# Side-chain changes in an antibody Fv against an Arsenophonus secretion chaperone

Target, a bacterial type II secretion system chaperone protein (Type_III_yscG) from Arsenophonus, or possibly one domain of it: MMAMQIEKLLIELAIIAVEKAYLTEANDIYCWLKQLDKKYLESALLIKILIFLRQEQYQTILELAQHHQQLNLMPFFILSAHQLGLAKQESDFFTKLTINKNEHADLINLTTSLIEITQNN

Starting Fv: VH: EVQLQQSGAELVKPGASVKISCKASGYTSTNYLMNWVKQSRGKSLEWIGYIYALSGETNYNQRFKGKATLTVDKSSSTAYIQLNSLTSEDSAVYYCARTLSPPLPPMRYWGQGTSVTVSS VL: DIVMTQTTSSLSASLGDRVTISCRASQDINNHLNWYQQKPDGTVKLLLYYTSILRSGVPSRFSGSGSGTDYSLTISNLEPEDIATYYCQQYYSSPLTFGGGTKLEIK

Computed backbone of the complex, before any changes:
Amino acid sequence: MMAMQIEKLLIELAIIAVEKAYLTEANDIYCWLKQLDKKYLESALLIKILIFLRQEQYQTILELAQHHQQLNLMPFFILSAHQLGLAKQESDFFTKLTINKNEHADLINLTTSLIEITQNN
Amino acid sequence: EVQLQQSGAELVKPGASVKISCKASGYTSTNYLMNWVKQSRGKSLEWIGYIYALSGETNYNQRFKGKATLTVDKSSSTAYIQLNSLTSEDSAVYYCARTLSPPLPPMRYWGQGTSVTVSS
Amino acid sequence: DIVMTQTTSSLSASLGDRVTISCRASQDINNHLNWYQQKPDGTVKLLLYYTSILRSGVPSRFSGSGSGTDYSLTISNLEPEDIATYYCQQYYSSPLTFGGGTKLEIK
Repeated sequence: MMAMQIEKLLIELAIIAVEKAYLTEANDIYCWLKQLDKKYLESALLIKILIFLRQEQYQTILELAQHHQQLNLMPFFILSAHQLGLAKQESDFFTKLTINKNEHADLINLTTSLIEITQNN
Repeated sequence: EVQLQQSGAELVKPGASVKISCKASGYTSTNYLMNWVKQSRGKSLEWIGYIYALSGETNYNQRFKGKATLTVDKSSSTAYIQLNSLTSEDSAVYYCARTLSPPLPPMRYWGQGTSVTVSS
Repeated sequence: DIVMTQTTSSLSASLGDRVTISCRASQDINNHLNWYQQKPDGTVKLLLYYTSILRSGVPSRFSGSGSGTDYSLTISNLEPEDIATYYCQQYYSSPLTFGGGTKLEIK
């Protein structure tokens, strides 16, 4: 007796699709999640950000930051500002993670890992 | 993996100058700080200063102003420290150490060190 | 300048031991503290930053704690590769300053 939540499966599938470079499929899932319920908005934004990261569209990601400031998205905004050399914006976003660093240590580590990955070929 | 490769050991006479290079491999960004650190034999690490590669701005430990000059060549991803008017007190191992960006914790990657020996 | 003091300059321990290395700042540094490991060959590596955040790839047997002026590095289940000198370093204010180091030896 197993209850399956289709929305959670779609989110997991979209992440896999981005990883495998099936970006059209990932974008379709983003569109569906965005239409379903506002509780999926952050997950949908994450999928779209991951698509933009795969495409190296850092400025486009930062445009999302003008309207979306969720802490779980900050690592990607920091990475994007870093890649564009926008030192003030990078610092401003990072400050939001360091206010309660013990609660955000995973996000800080993700941020540093993301930056390290883009610096390693 | 990121590696910082420093130039080789230097043996110099008092009063001379030396320039140590620190070249990064596998790293193309200019949004980083390059720190320089001195370690005299049997002593702790001393921070000399950093250069922000993006802007060229420097921040020196006051103890090394006039002794050290930090520069960076963005096109070759190479940072330099020049040490002037050398005395025996400048004999030490000198490290370069990279901070990923200004808001991140300093000195994530370290070079292998360059030994400088000043002898008459 | 902020003076960083590691009162224990040398420490001897057995494999498998738990070791704690202390670091004291001359003023409150608000957890702006890093720990570095220097191997006998001179190789230096970052272990922890922001007092307690473990750098990716560093074994979980390393941990950090502290606040204000008093900080510590703990190494559990000591292994042979842990033979090194350990430095704390503050980044609260310029100039950046290091502790005197604590040399860890396996007896």

The site is largely helical, running from target H82 through E90 and F94 to T112, E116 and Q119, with loop residues at G85, K101, N102, N120 and N121. Antibody residues are marked HC (heavy chain) or LC (light chain) and numbered sequentially along each chain; unmarked residues belong to the target. All structures and binding effects described here are predicted rather than measured.

## Variant 1: HC Y27L and HC S101D

With HC Y27L and HC S101D, the variant scores below the starting design, which remains the baseline. Originally, HC Y27 in CDR-H1 packs against and hydrogen-bonds to Q119, while HC S101 in CDR-H3 hydrogen-bonds to E90. The variant cannot be placed reliably, but an aspartate beside E90 would plausibly be repelled.

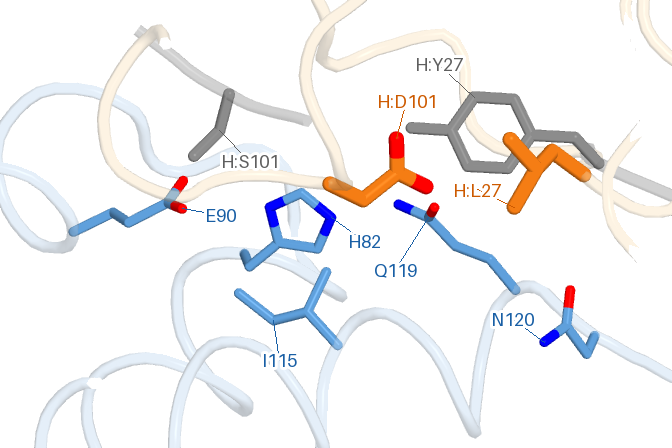
HC S101D and HC Y27L overlaid on the baseline pose near E90 and Q119, with old side chains gray, new ones orange and target residues blue. These views use one predicted model apiece and draw its polar contacts as dashes; a bond that most other predictions lack is treated as absent in the text.

## Variant 2: HC S101Y and HC Y109Q

Pairing HC S101Y with HC Y109Q reduces predicted binding. These CDR-H3 changes replace the hydrogen-bond partners of E90 and E116 and remove the ring lying against E116. The new geometry is uncertain, though tyrosine may be too bulky for the serine's place.

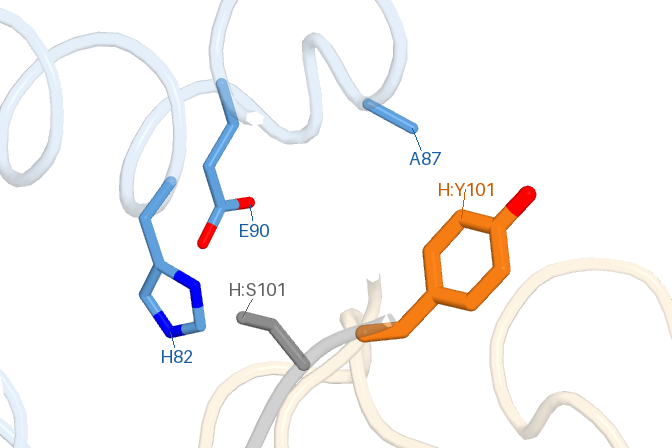
HC S101Y overlaid on the baseline pose near H82, A87 and E90.

## Variant 3: HC Y27G, HC S29A and HC R108P

Together, HC Y27G, HC S29A and HC R108P are expected to reduce affinity. In the baseline, HC Y27 engages Q119, HC S29 grazes H82, and HC R108 forms a salt bridge with E116. No dependable pose emerges. Flexible glycine and rigid proline may disturb the shapes of CDR-H1 and CDR-H3.

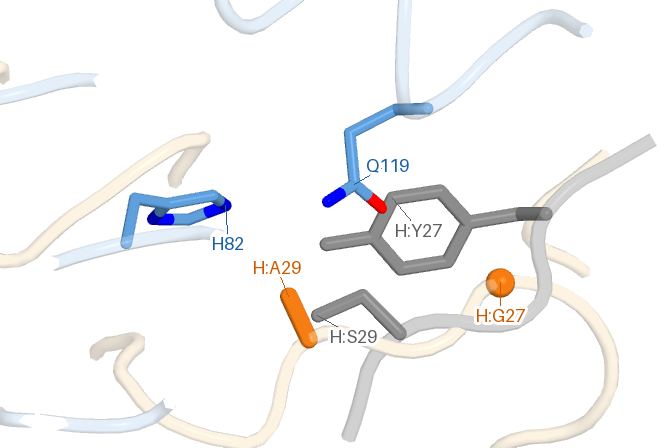
HC Y27G and HC S29A with H82 and Q119.

## Variant 4: HC N31K and LC Y50F

HC N31K with LC Y50F improves predicted binding, and both enter the baseline. In CDR-H1, the asparagine's hydrogen bonds to H82 and E90 give way to a lysine that lies against H82 and G85 and bonds to the Q83 backbone. In CDR-L2, LC F50 keeps the tyrosine's contact with K101 and adds T98 and I108.

Nearby, LC Y49 shifts its packing from I108 to T112, while LC I53 gains N109 and HC L100 gains E116. Broader packing may explain the improvement, but neither change is isolated.

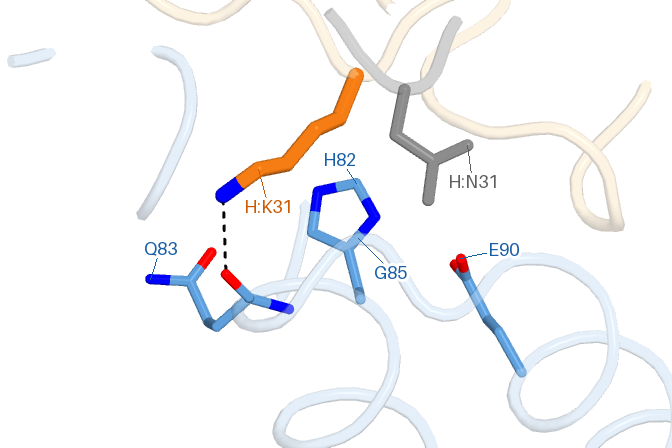
HC N31K with H82, Q83, G85 and E90.

## Variant 5: LC N30D and LC Y49F

The variant carrying LC N30D and LC Y49F scores far below the baseline. LC N30 in CDR-L1 ordinarily hydrogen-bonds to K101, and framework residue LC Y49 to N109 and T112. Phenylalanine lacks the hydroxyl for such bonds, a plausible cost, although the aspartate may also contribute and the complex is too uncertain to tell.

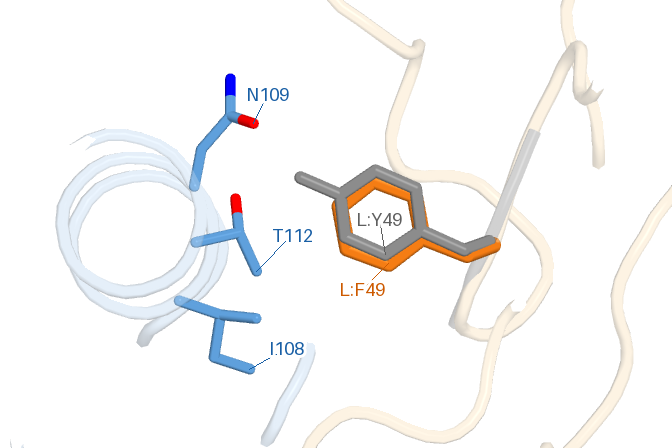
LC Y49F with I108, N109 and T112.

## Variant 6: HC T99S and LC F50Q

HC T99S and LC F50Q are expected to enhance affinity and are carried forward. HC position 99 makes no lasting target contact with either side chain. LC Q50 exchanges the ring's packing against T98, K101 and I108 for a backbone hydrogen bond to N102.

Elsewhere, HC P102 meets A87, HC Y109 bonds to N120, and HC Y27 trades its Q119 bond for packing against N121. HC L104 and HC R108 lose packing against I115 and E116, respectively. These mixed exchanges do not clearly explain the gain.

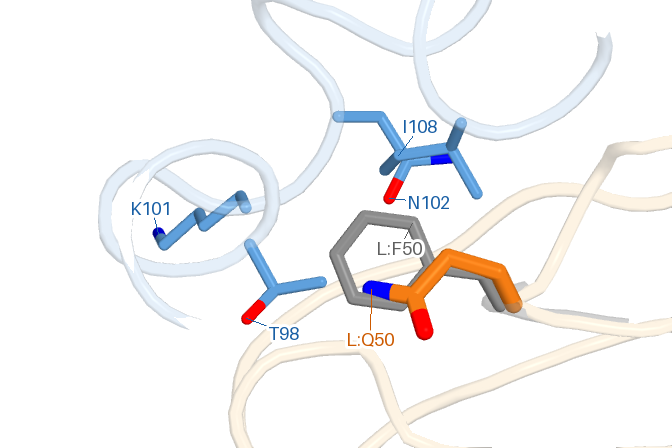
LC F50Q with T98, K101, N102 and I108.

## Variant 7: HC Y27R and HC E57D

Combining HC Y27R with HC E57D greatly reduces predicted binding. The arginine keeps the contact with N121, bonds to its backbone and also reaches N120. HC position 57, in CDR-H2, has no stable contact before or after. The cost may be indirect: HC P102 leaves A87, and the hydrogen bonds from HC Y109 to N120 and LC N31 to N102 disappear.

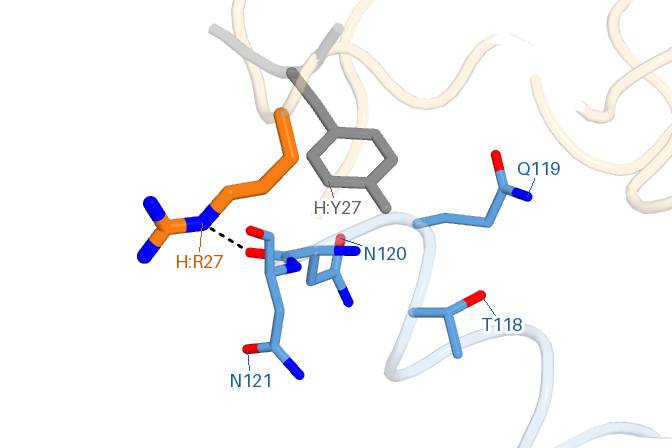
HC Y27R with T118, Q119, N120 and N121.

## Variant 8: HC Y27Q and LC H32T

With HC Y27Q and LC H32T, expected affinity falls sharply. The baseline's HC Y27 rests against N121, and LC H32 in CDR-L1 only brushes T98. These modest contacts do not explain so large a loss, and the variant yields no trustworthy pose.

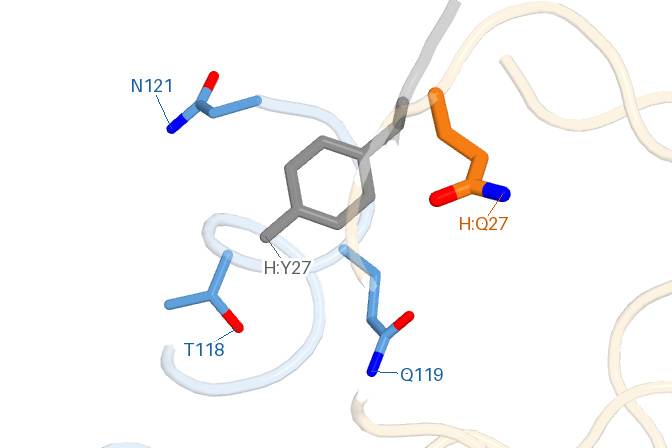
HC Y27Q with T118, Q119 and N121.

## Variant 9: HC P103I, LC N31D and LC I53D

The combination of HC P103I, LC N31D and LC I53D scores far below the baseline. In CDR-H3, isoleucine retains the proline's packing against E90 and F94 but loses S91. LC D31 forms a salt bridge with K101 in place of the asparagine's packing and its bond to N102. LC D53 gives up the isoleucine's contacts with A105, I108 and N109, a partly nonpolar patch that probably suits a carboxylate poorly.

The Fv also shifts, rearranging the contacts of HC K31 and breaking the backbone bond from HC V2 to N120.

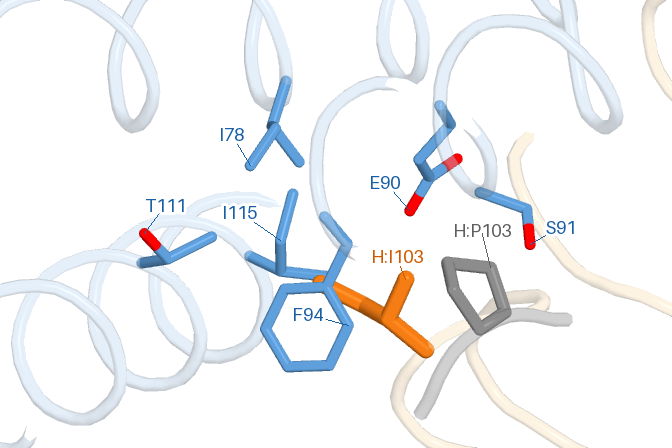
HC P103I with E90, S91, F94 and I115.

## Variant 10: HC P103L, HC L104A and LC S52K

HC P103L, HC L104A and LC S52K together are expected to reduce affinity greatly. In the baseline, HC P103 and HC L104 both lie against F94, and LC S52 in CDR-L2 hydrogen-bonds to N102. The variant's placement is unresolved, but it may lose both the nonpolar fit around F94 and a short polar link.

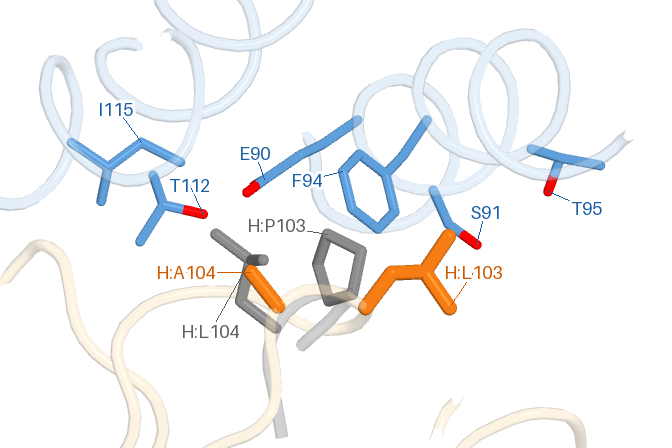
HC P103L and HC L104A with E90, S91, F94, T112 and I115.

## Variant 11: HC Y27R, HC P105K and HC R108M

With HC Y27R, HC P105K and HC R108M, the variant scores above the baseline and replaces it. HC R27 only skims Q119, N120 and N121, where tyrosine packed against N121. HC position 105 still makes no steady contact, and HC M108 exchanges the E116 salt bridge for a glancing contact with T112.

The benefit may come from neighbors closing around Q119: HC V2 and HC L100 now pack against it and HC R98 hydrogen-bonds to it, while HC V2 and HC Y109 release N120. No single change can be credited.

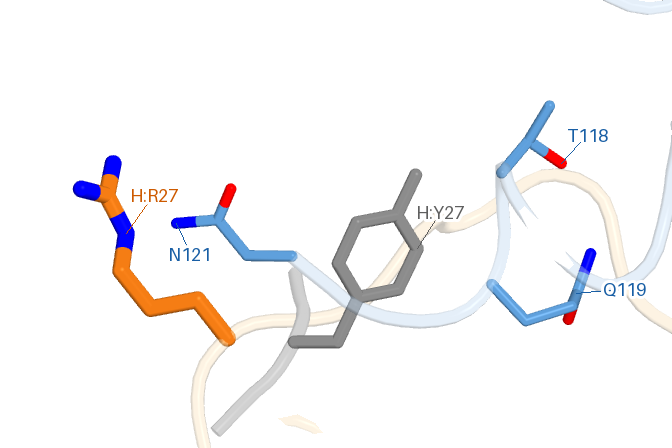
HC Y27R with T118, Q119 and N121.

## Variant 12: HC E57D and LC Y91F

HC E57D plus LC Y91F strongly reduces predicted binding. Neither HC E57 nor LC Y91, in CDR-L3, consistently touches the target, and the variant has no reliable pose. Contacts therefore leave the effect of these conservative changes unexplained.

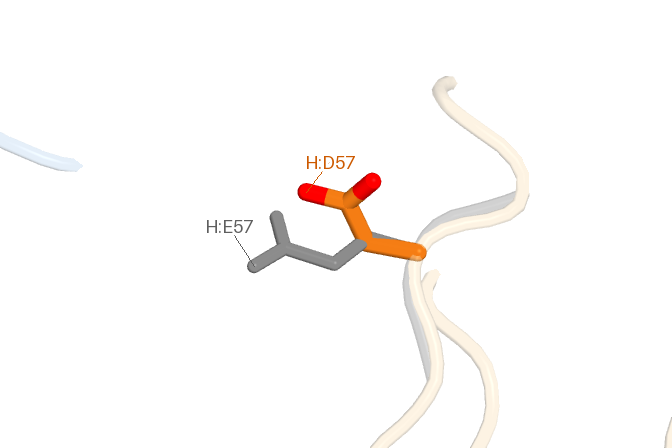
HC E57D overlaid on the baseline pose, with no target residue close enough to draw.

## Variant 13: HC K31V and HC R98S

Introducing HC K31V and HC R98S puts predicted binding far below the baseline. HC K31 spans H82 and G85 and bonds to the Q83 backbone, while HC R98 in CDR-H3 bonds to Q119. Valine and serine are probably too short to replace them, and valine's side chain cannot hydrogen-bond, though the new arrangement is uncertain.

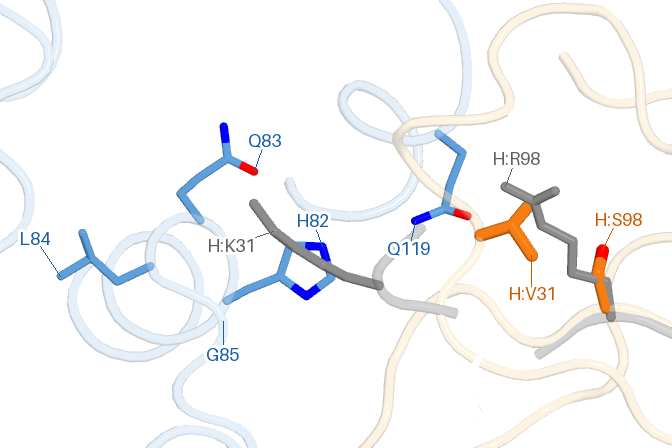
HC K31V and HC R98S overlaid on the baseline pose near H82, Q83, G85 and Q119.

## Variant 14: HC R27Y, LC Q50Y and LC Y91F

HC R27Y, LC Q50Y and LC Y91F leave predicted binding essentially unchanged, so the baseline stands. LC Y50 keeps the glutamine's contact with I108 and adds F94 and T98, but lacks the backbone bond to N102. HC Y27 packs against Q119, which loses contacts with HC V2, HC R98 and HC L100, and HC V2 bonds to N120 again. LC position 91 remains without a steady partner. Gains and losses plausibly cancel.

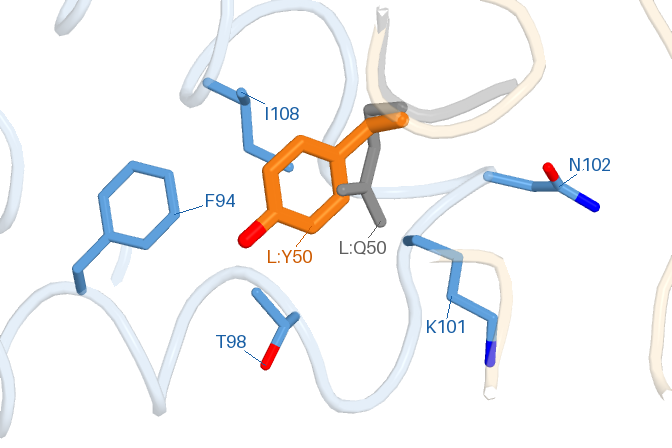
LC Q50Y with F94, T98, N102 and I108.

## Variant 15: LC Y49V and LC Q50T

LC Y49V with LC Q50T is expected to reduce affinity substantially. The baseline's LC Y49 bonds to N109 and T112, and LC Q50 contacts N102 and I108. The variant cannot be positioned with confidence, but its shorter, β-branched side chains may fail to reach this helix.

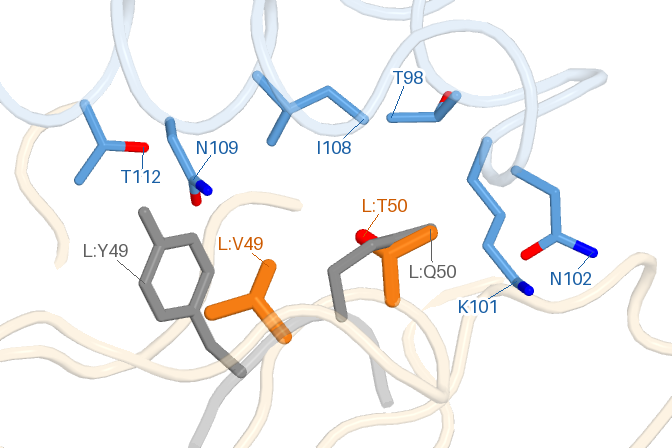
LC Q50T and LC Y49V with N102, I108, N109 and T112.

## Variant 16: HC S101N and LC N30D

With HC S101N and LC N30D, the variant scores far below the baseline. HC N101 merely grazes E90, to which the serine hydrogen-bonds. LC D30 swaps a bond to the T98 backbone for a salt bridge with K101. Packing is gained at Q83 and E116 but lost at G85, I115 and N102. The new contacts apparently do not repay the lost ones.

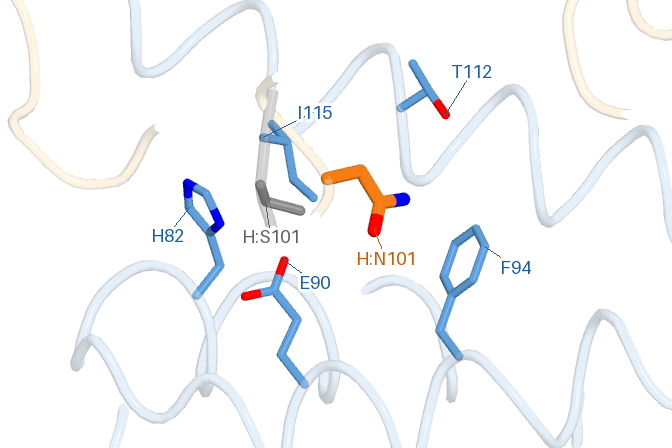
HC S101N with H82, E90 and F94.

## Final design: HC Y27R, N31K, T99S, P105K and R108M with LC Y50Q

Variant 11 is the best design overall, scoring far above the start with a confidently predicted interface.

Final Fv: VH: EVQLQQSGAELVKPGASVKISCKASGRTSTKYLMNWVKQSRGKSLEWIGYIYALSGETNYNQRFKGKATLTVDKSSSTAYIQLNSLTSEDSAVYYCARSLSPPLKPMMYWGQGTSVTVSS VL: DIVMTQTTSSLSASLGDRVTISCRASQDINNHLNWYQQKPDGTVKLLLYQTSILRSGVPSRFSGSGSGTDYSLTISNLEPEDIATYYCQQYYSSPLTFGGGTKLEIK

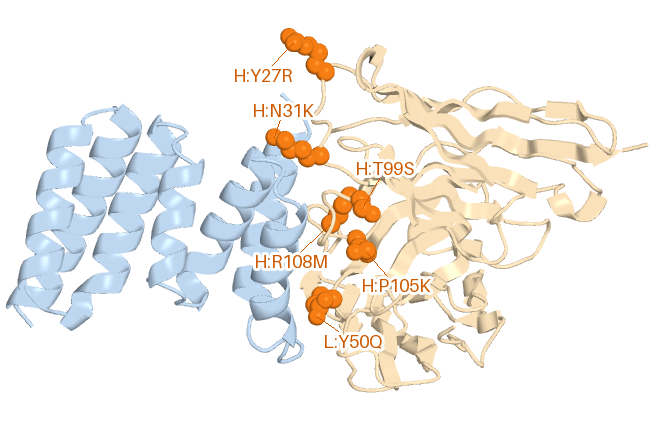
The final complex, with the target pale blue, the Fv pale orange and side chains that differ from the start as orange spheres.

## What the predictions favor

Because the changes come in groups, preferences at single positions are inferences. In CDR-H3, the predictions favor a small hydroxyl at HC 101 facing E90, proline and leucine at HC 103 and HC 104 against F94, and tyrosine at HC 109 against E116. Long basic side chains at HC 31 and HC 98 reach the Q83 backbone and Q119, with HC V2 and HC L100 packing around the latter. E116 keeps a salt bridge with LC R55 and appears not to need one from HC 108.

On the light chain, the favored surface has tyrosine at LC 49 for N109 and T112, a nonpolar side chain at LC 53 for A105 and I108, and neutral hydrogen-bonding residues at LC 30, LC 31 and LC 52 along T98 to N102. Depending on accompanying changes, LC 50 accommodates glutamine or an aromatic ring, and HC 27 tyrosine or arginine.

The predictions disfavor combinations that enlarge HC S101, alter the residues against F94, strip the LC Y49 hydroxyl, or put aspartate at LC 30, LC 31 or LC 53, even when a salt bridge with K101 results. HC E57D also merits caution: it makes no steady contact, yet both variants carrying it show large predicted losses.